# Side-chain changes in a minibinder against a MarR family regulator

A helical proline, with arginines about a turn farther along, marked the binding site on this DNA-binding MarR family transcriptional regulator from Actinomycetes. The binder was a 79-residue minibinder. All structures were predicted, and effects on binding were computed from their interfaces rather than measured.

Target sequence: MELREDDPLALERQLCFALYAASRALTGLYREFLGDLGLTYPQYLVMLALWEHGTLTVKGLSRILRLDSGTLSPLLRRLEASGLLTRTRSATDERVVEIAPTRRGADLRERALDLPGRVVRAAGLDPERLADLRQALGELTASVEAAADRRPCTGAHPTTPNPQGSSPEP

Starting binder: GVREFLELVAERFEAEYGDLVETEEEAFSYYVFALARLVKENEEFAKKYGLSADDEELFTNFAEDNFEEFKELFEELRQ

A model of the two together, with the target as the first chain:
């Protein structure tokens, strides 16, 4: 049964769809500017984390980006092949892989400095309103993640609960 | 088999990421996301081929080894 826009199941009333649509639109906008850096949007997120924190373990990066370590690993291999980061085994535990930017990866940061401002201007949004939105989205994410960790049974939601039950780093 | 699984990956990729992709590297980045999601949703396939999103080396090798076939299937889907 197709539902009308003015009912509780109308698509425009769904928070999940609003987040989906906004994410795709924003990611698309970042893509247009990231071409100059030679980065895909997922690769940009990896580099942002490394520029902020320096050396991270794969698990640390996984927590920060909210991506499975397995999902990260192919992306990290490609970034290493491009010369932007290194992956080294920890001297104290060879099962631990440490990720750090190379000199070239660190230097790329300078070329990225104006990109967030360019995106905000292109989107036509007020910086103060964006700061409030970013905070609200962070609170939403934290609340939803906390609720998912306490649920006794997995939901039927399209974004399937993590079946392996891996601990998120936060 | 693997080909039928990759057809599902290509369908998921087109549905969720198709308009975000212009380059091969963009395709790879999002193919990895689609692949990881479907491996989690298809536990019997994952077990049969020893795949887990937590096994970084095996997942990475599978992703790289099958990317060319994925690209062929995705191109067929878009025609």
């Amino acid at each position: 049964m197709e539902l009308r826009e003015d009912d509780p199941l109308a698509l425009e009333r769904q928070l999940c769809f609003a987040l989906y649509a906004a994410s795709r639109a924003l990611t698309g906008l970042y893509r247009e500017f990231l071409g100059d850096l030679g980065l895909t949007y997922p690769q940009y997120l990896v580099m942002l984390a490394l520029w902020e924190h320096g050396t991270l373990t794969v698990k640390g990066l996984s927590r920060i980006l909210r991506l499975d370590s397995g999902t990260l690993s192919p992306l990290l291999r490609r970034l290493e092949a491009s010369g932007l980061l290194t992956r080294t085994r920890s001297a104290t535990d060879e099962r631990v892989v440490e990720i750090a930017p190379t000199r070239r990866g660190a230097d790329l940061r300078e070329r990225a400095l104006d990109l967030p401002g360019r995106v905000v201007r292109a989107a036509g949004l007020d910086p103060e309103r964006l700061a409030d939105l970013r905070q609200a989205l962070g609170e939403l994410t934290a609340s939803v993640e906390a609720a998912a960790d306490r649920r006794p049974c997995t939901g039927a939601h399209p974004t399937t609960p993590n079946p392996q039950g891996s601990s998120p780093e936060p | 088999g693997v080909r039928e699984f990759l057809e599902l990956v290509a369908e998921r990729f087109e549905a969720e990421y198709g308009d975000l992709v212009e380059t091969e590297e963009e395709a790879f980045s999002y193919y990895v996301f689609a692949l990881a999601r479907l491996v989690k949703e298809n536990e019997e396939f994952a077990k049969k081929y020893g795949l887990s999103a937590d096994d970084e080396e095996l997942f990475t090798n599978f992703a790289e080894d099958n990317f060319e076939e994925f690209k062929e299937l995705f191109e067929e889907l878009r025609q």

Each mutant was made from, and compared with, the best design up to that point, called the working design. Changes were always to the binder and were carried forward only where stated.

## 1. Positions 56 and 64

Helix 4 received glycine in place of Glu56, which had hydrogen-bonded to target Ser69, and glutamine in place of Glu64, a salt-bridge partner of target Arg78. The mutant ranked lower. Gly56 made only a backbone hydrogen bond to target Ser73, and Gln64 turned to target Arg77. Losing either the side-chain contacts or the charge pairing may have been responsible.

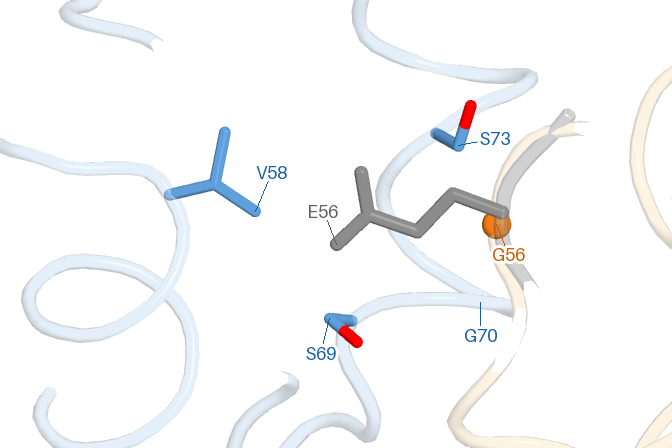
Glycine in place of Glu56 near target Ser69 and Ser73, with the old side chain gray, the new residue orange and target residues blue. Each close-up shows one of several predicted models, with close polar atoms joined by dashes; only those that persist from model to model count as bonds in the text.

## 2. Positions 33 and 56

This mutant had glutamine in place of Phe33 and lysine in place of Glu56. In helix 2, the phenylalanine had rested against target Pro42, Leu67, Thr71 and Leu75. Binding was predicted to be much weaker, and no reliable complex emerged. A polar amide may suit that largely nonpolar patch poorly, although the charge reversal could also have contributed.

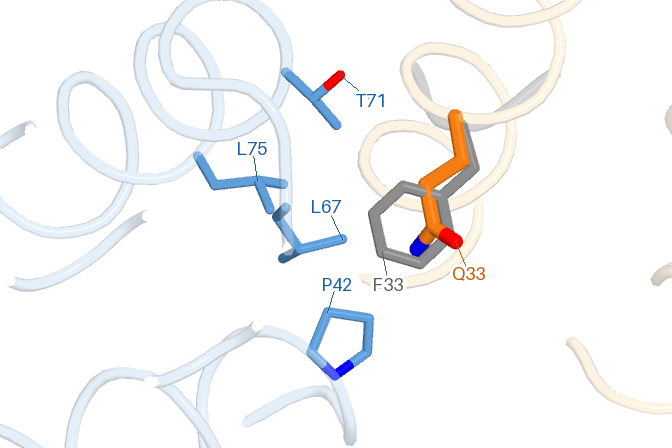
Glutamine in place of Phe33, overlaid on the earlier pose, with target Pro42, Leu67, Thr71 and Leu75.

## 3. Positions 28 and 54

The changes were isoleucine in place of Phe28, which lay against target Pro74 and Arg78, and glutamine in place of Asp54, a loop residue grazing target Ser69. The pair came out far behind in the prediction. Its placement was uncertain, perhaps because isoleucine lacks a flat ring to cover proline and arginine.

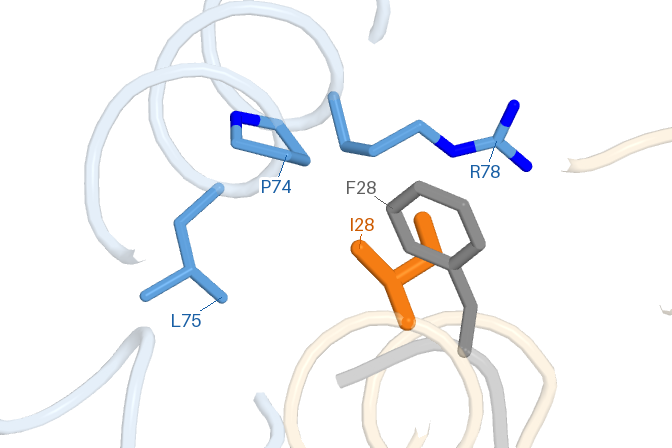
Isoleucine in place of Phe28, near target Pro74, Leu75 and Arg78.

## 4. Positions 29 and 60

Asparagine in place of Ser29 accompanied methionine in place of Thr60. The serine had hydrogen-bonded to target Thr40, and the threonine to target Ser73. Together they were predicted to be strongly deleterious. No dependable binding mode was found, and either larger side chain might have crowded the interface.

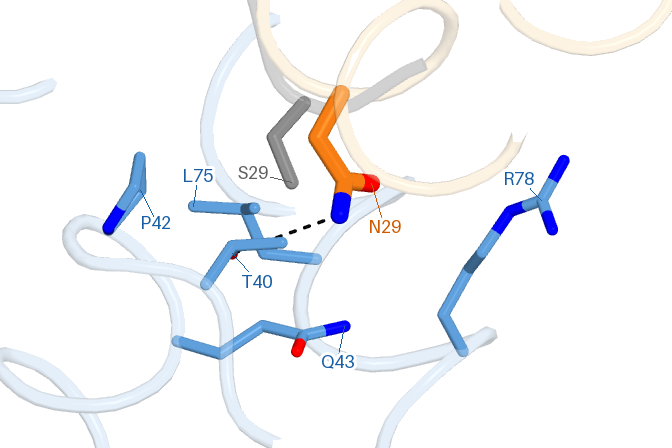
Asparagine in place of Ser29, near target Thr40, Pro42 and Gln43.

## 5. Positions 36 and 53

Glycine in place of Ala36, which skimmed target Thr71, came with valine in place of Ala53, whose loop backbone hydrogen-bonded to that of target Gly70. The mutant was predicted to bind more tightly and became the working design. Val53 kept that bond and leaned on target Asp68, while binder Phe59 reached target Thr71. The extra packing plausibly helped, though neither change was tested alone.

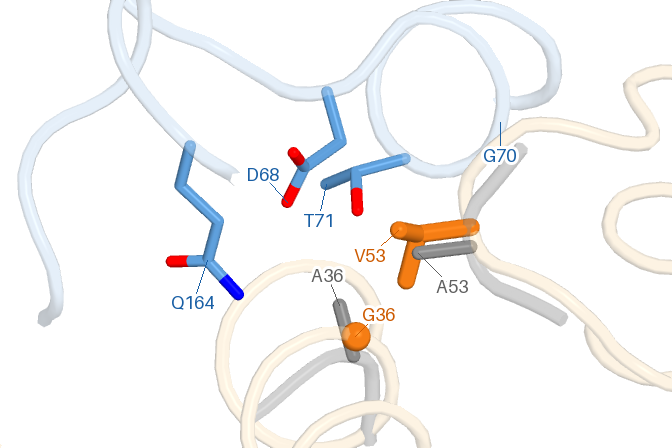
Valine in place of Ala53 and glycine in place of Ala36, with target Asp68, Gly70 and Thr71.

## 6. Positions 25 and 60

Glutamine in place of Glu25, a helix 2 residue salt-bridged to target Arg78, was paired with alanine in place of Thr60, which touched target Ser73, Pro74 and Arg77. The predicted effect was neutral. Gln25 hydrogen-bonded to target Gln43 and the Gly38 backbone, possibly offsetting the lost bridge. Ala60 still met target Ser73 and Pro74.

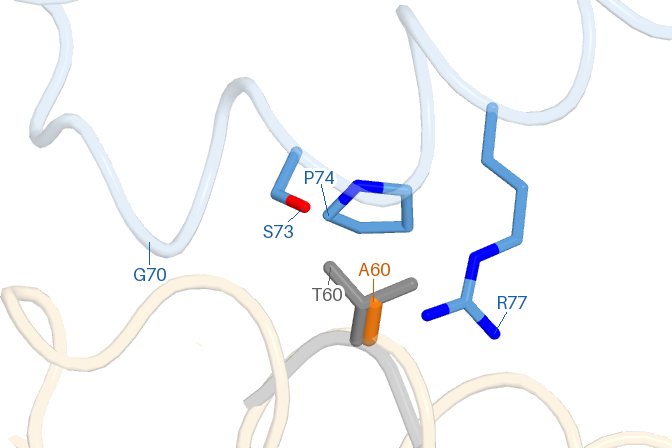
Alanine in place of Thr60, near target Ser73, Pro74 and Arg77.

## 7. Positions 26 and 28

Helix 2 took leucine in place of Glu26, which paired with target Arg31, and isoleucine in place of Phe28, the ring against target Pro74. The mutant ranked far lower and could not be placed reliably. Both mutants with Ile28 had fared this way, implicating the lost ring, but removing the acid may also have mattered.

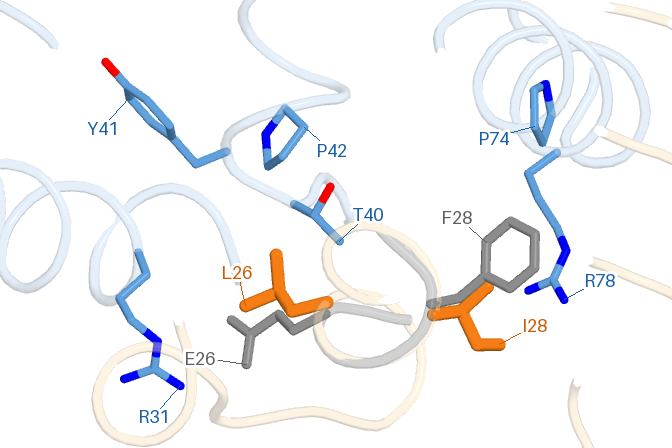
Leucine in place of Glu26 and isoleucine in place of Phe28, overlaid on the earlier pose, with target Arg31, Thr40, Pro74 and Arg78.

## 8. Positions 25 and 64

Arginine in place of Glu25 and alanine in place of Glu64 altered the acids paired with target Arg78. Predicted binding weakened sharply. Arg25 contacted target Gly38, Thr40 and Gln43, Ala64 only brushed target Arg77, and binder Glu26 lost its bridge to target Arg31. The shift toward positive charge probably clashed with this arginine-rich surface.

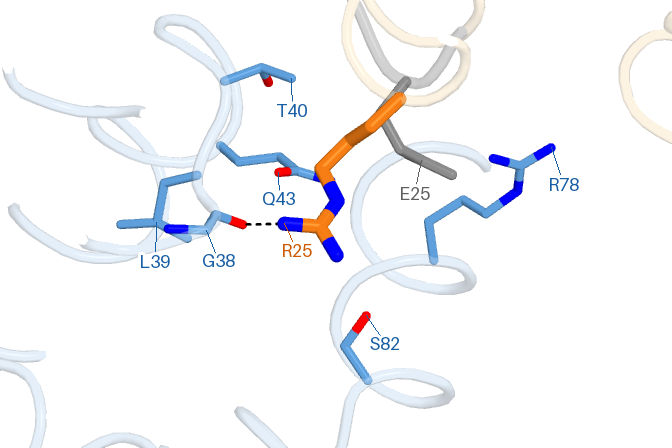
Arginine in place of Glu25, near target Gly38, Thr40, Gln43 and Arg78.

## 9. Positions 25 and 54

Serine in place of Glu25, the partner of target Arg78, was combined with glutamate in place of Asp54, which had no persistent contact. The ranking scarcely moved. Both new residues merely grazed the target, suggesting that this salt bridge was dispensable when the replacement was uncharged.

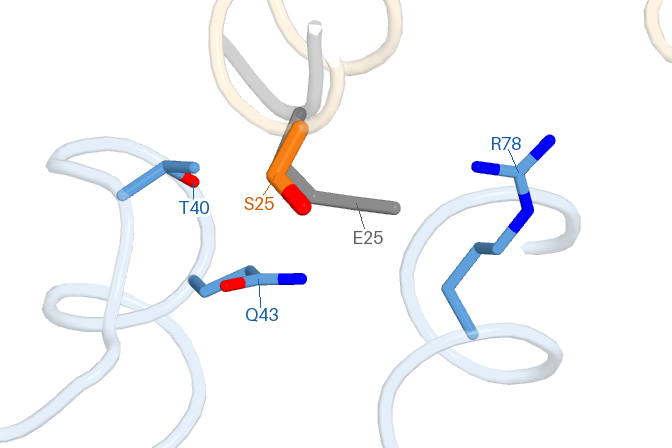
Serine in place of Glu25, near target Thr40, Gln43 and Arg78.

## 10. Positions 25 and 67

Lysine in place of Glu25 came with serine in place of Phe67. The acid had bridged to target Arg78, which the helix 4 ring only skimmed. The mutant fell far behind in the prediction. The binder shifted, neither new residue held a contact, and bonds to target Arg31 and Arg77 disappeared. Positive charge at 25 was again suspect, although losing Phe67 might have disturbed the fold.

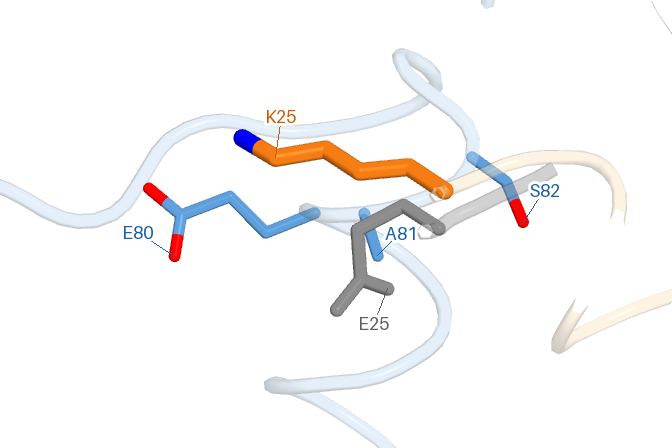
Lysine in place of Glu25, with the old binder overlaid on the new pose, near target Glu80, Ala81 and Ser82.

## 11. Positions 30 and 56

This mutant carried tryptophan in place of Tyr30, which touched target Pro42, and serine in place of Glu56, which lay along target Ser69 and Ser73. It was predicted to bind much more weakly. Without a trustworthy complex, excess bulk at 30 and lost reach at 56 both remained possible explanations.

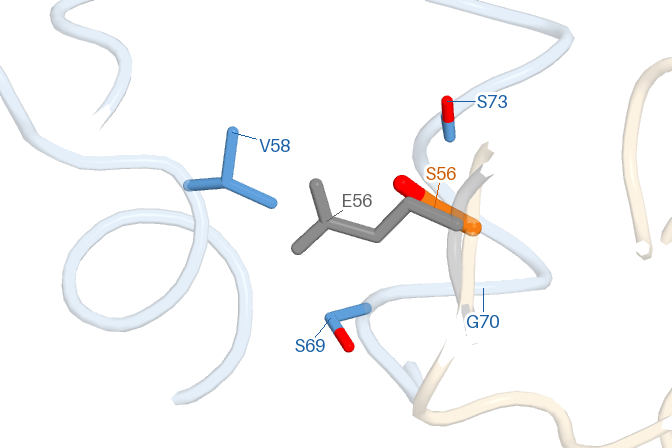
Serine in place of Glu56, overlaid on the earlier pose, with target Val58, Ser69 and Ser73.

## 12. Positions 33 and 60

Isoleucine in place of Phe33, the ring on the patch around target Pro42, was joined by alanine in place of Thr60, which hydrogen-bonded to target Ser73. The combination was predicted to be beneficial and became the working design. Ile33 touched only target Pro42, Ala60 sat against target Ser73, Pro74 and Arg77, and binder Glu56 gained a backbone hydrogen bond to that serine. Smaller nonpolar side chains may have let the helices settle better. Ala60 had brought no net gain alongside Gln25, so its share was unclear.

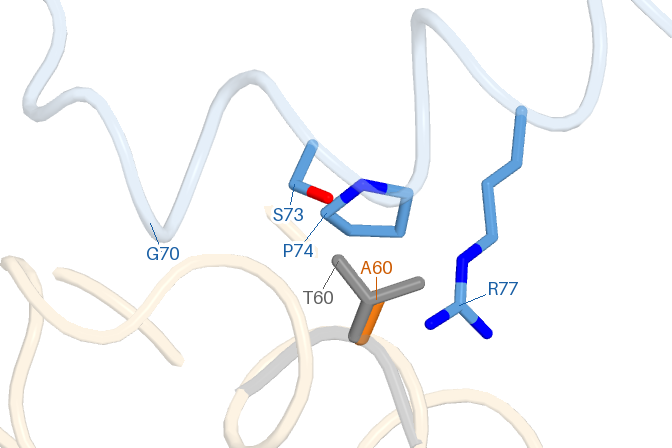
Alanine in place of Thr60, with target Gly70, Ser73, Pro74 and Arg77.

## 13. Positions 20 and 61

The changes were isoleucine in place of Leu20, a helix 1 residue touching target Thr27 and Arg31, and aspartate in place of Asn61, which hydrogen-bonded to target Arg77. The mutant ranked about level. Ile20 preserved the contacts, while Asp61 formed a salt bridge that perhaps added little over the hydrogen bond.

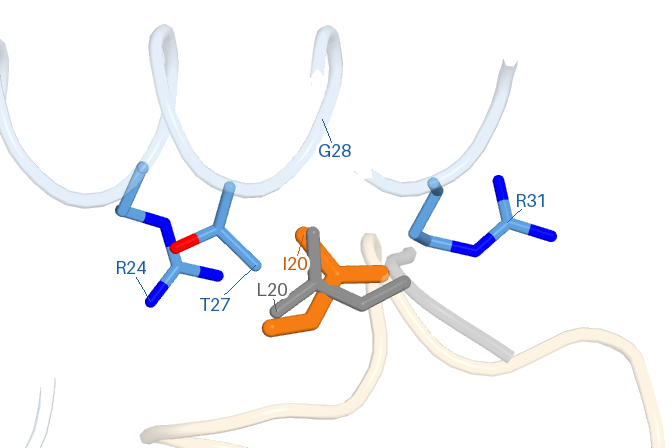
Isoleucine in place of Leu20, near target Arg24, Thr27 and Arg31.

## 14. Positions 38 and 42

Isoleucine in place of Leu38 and arginine in place of Asn42 altered helix 2 and loop positions without lasting target contacts. Predicted binding was essentially unchanged. Both stayed clear of the target, which probably explained the tolerance despite small rearrangements elsewhere.

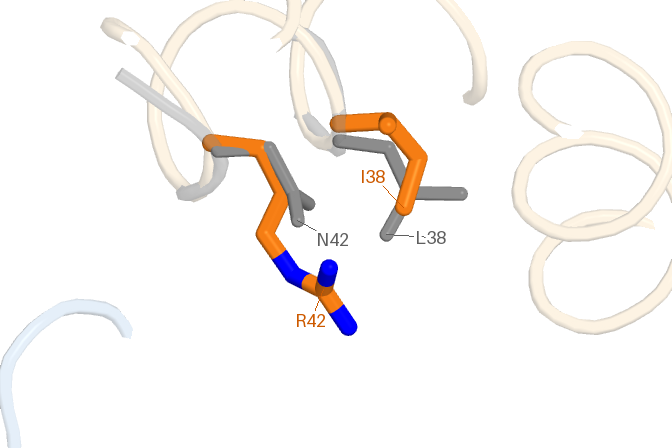
Isoleucine in place of Leu38 and arginine in place of Asn42, with no target residue close enough to draw.

## 15. Positions 20 and 32

Isoleucine in place of Leu20, beside target Thr27, was tried with serine in place of Val32, which packed from helix 2 against target Thr71 and Pro74. The mutant came out behind in the prediction. Ser32 retained only the proline contact. Because Ile20 had been tolerated earlier, lost nonpolar packing at 32 was the likelier cause.

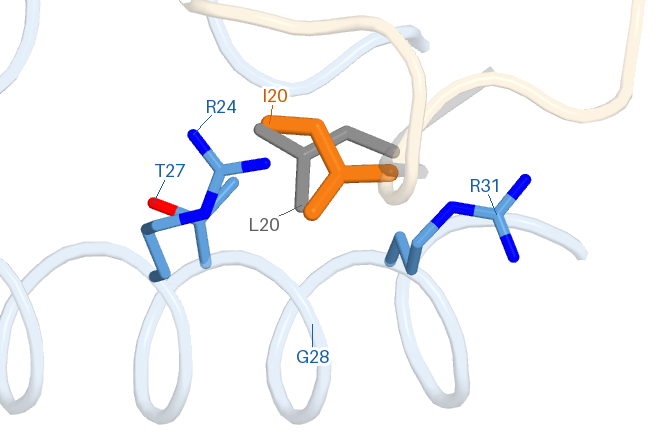
Isoleucine in place of Leu20, with target Thr27, Gly28 and Arg31.

## 16. Positions 57 and 60

Helix 4 received methionine in place of Glu57, which brushed target Arg77, and serine in place of Ala60, which lay against target Ser73, Pro74 and Arg77. Weaker binding was predicted. Met57 remained marginal, and Ser60 hydrogen-bonded to the arginine but left target Ser73. Reduced packing or the loss of a nearby acid may have outweighed the new bond.

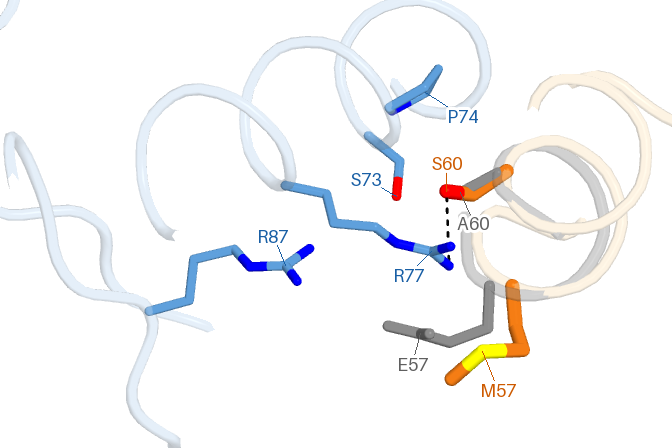
Serine in place of Ala60 and methionine in place of Glu57, near target Ser73, Pro74 and Arg77.

## 17. Positions 20 and 38

Isoleucine in place of Leu20, which contacted target Thr27 and Arg31, was combined with isoleucine in place of Leu38, away from the interface. The pair was predicted to be neutral. Their contacts were unchanged, as might be expected for such conservative changes.

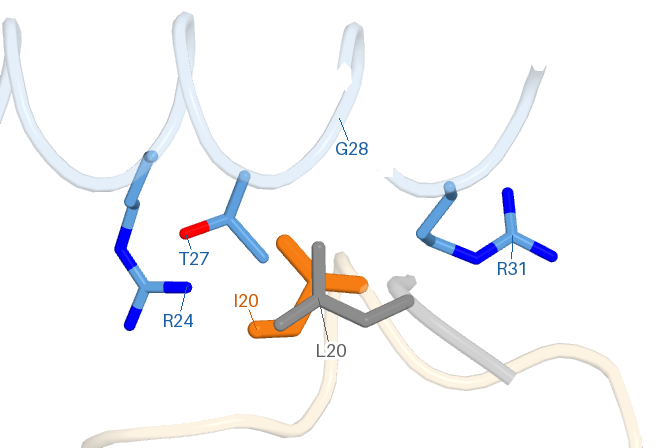
Isoleucine in place of Leu20, beside target Arg24, Thr27, Gly28 and Arg31.

## What the predictions favored

The best design was mutant 12, carrying Ile33, Gly36, Val53 and Ala60. It ranked higher than the starting binder, and its interface was predicted with confidence.

Final binder: GVREFLELVAERFEAEYGDLVETEEEAFSYYVIALGRLVKENEEFAKKYGLSVDDEELFANFAEDNFEEFKELFEELRQ

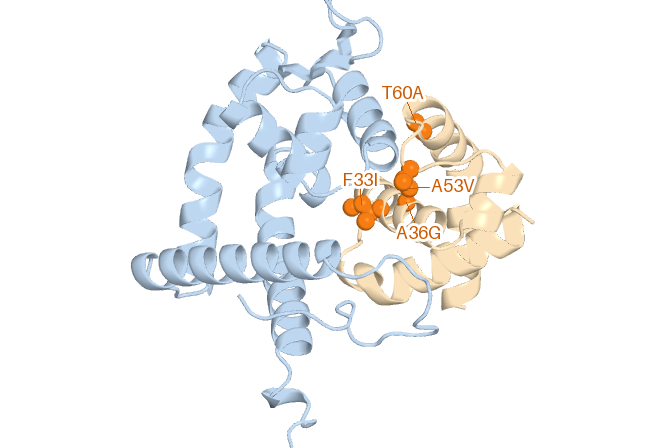
The final complex, with the target pale blue, the binder pale orange and side chains differing from the start as orange spheres.

The predictions favored nonpolar packing around target Pro74, supplied by the binder's aromatic Phe28 and Phe59 and compact Val32 and Ala60. Near target Thr40 and Pro42, they favored small, polar Ser29 and hydrophobic Ile33, while Val53 and Glu56 covered the stretch from target Asp68 to Ser73. Acidic binder residues at 19, 22, 25, 26 and 64 complemented the target's arginines, though position 25 also tolerated uncharged polar side chains.

Features to avoid were positive charge at binder position 25, loss of the ring at 28, polar residues at 32 or 33, added bulk at 29, 30 or 60, and replacement of Glu56. All came from paired changes, so each individual assignment remained an inference.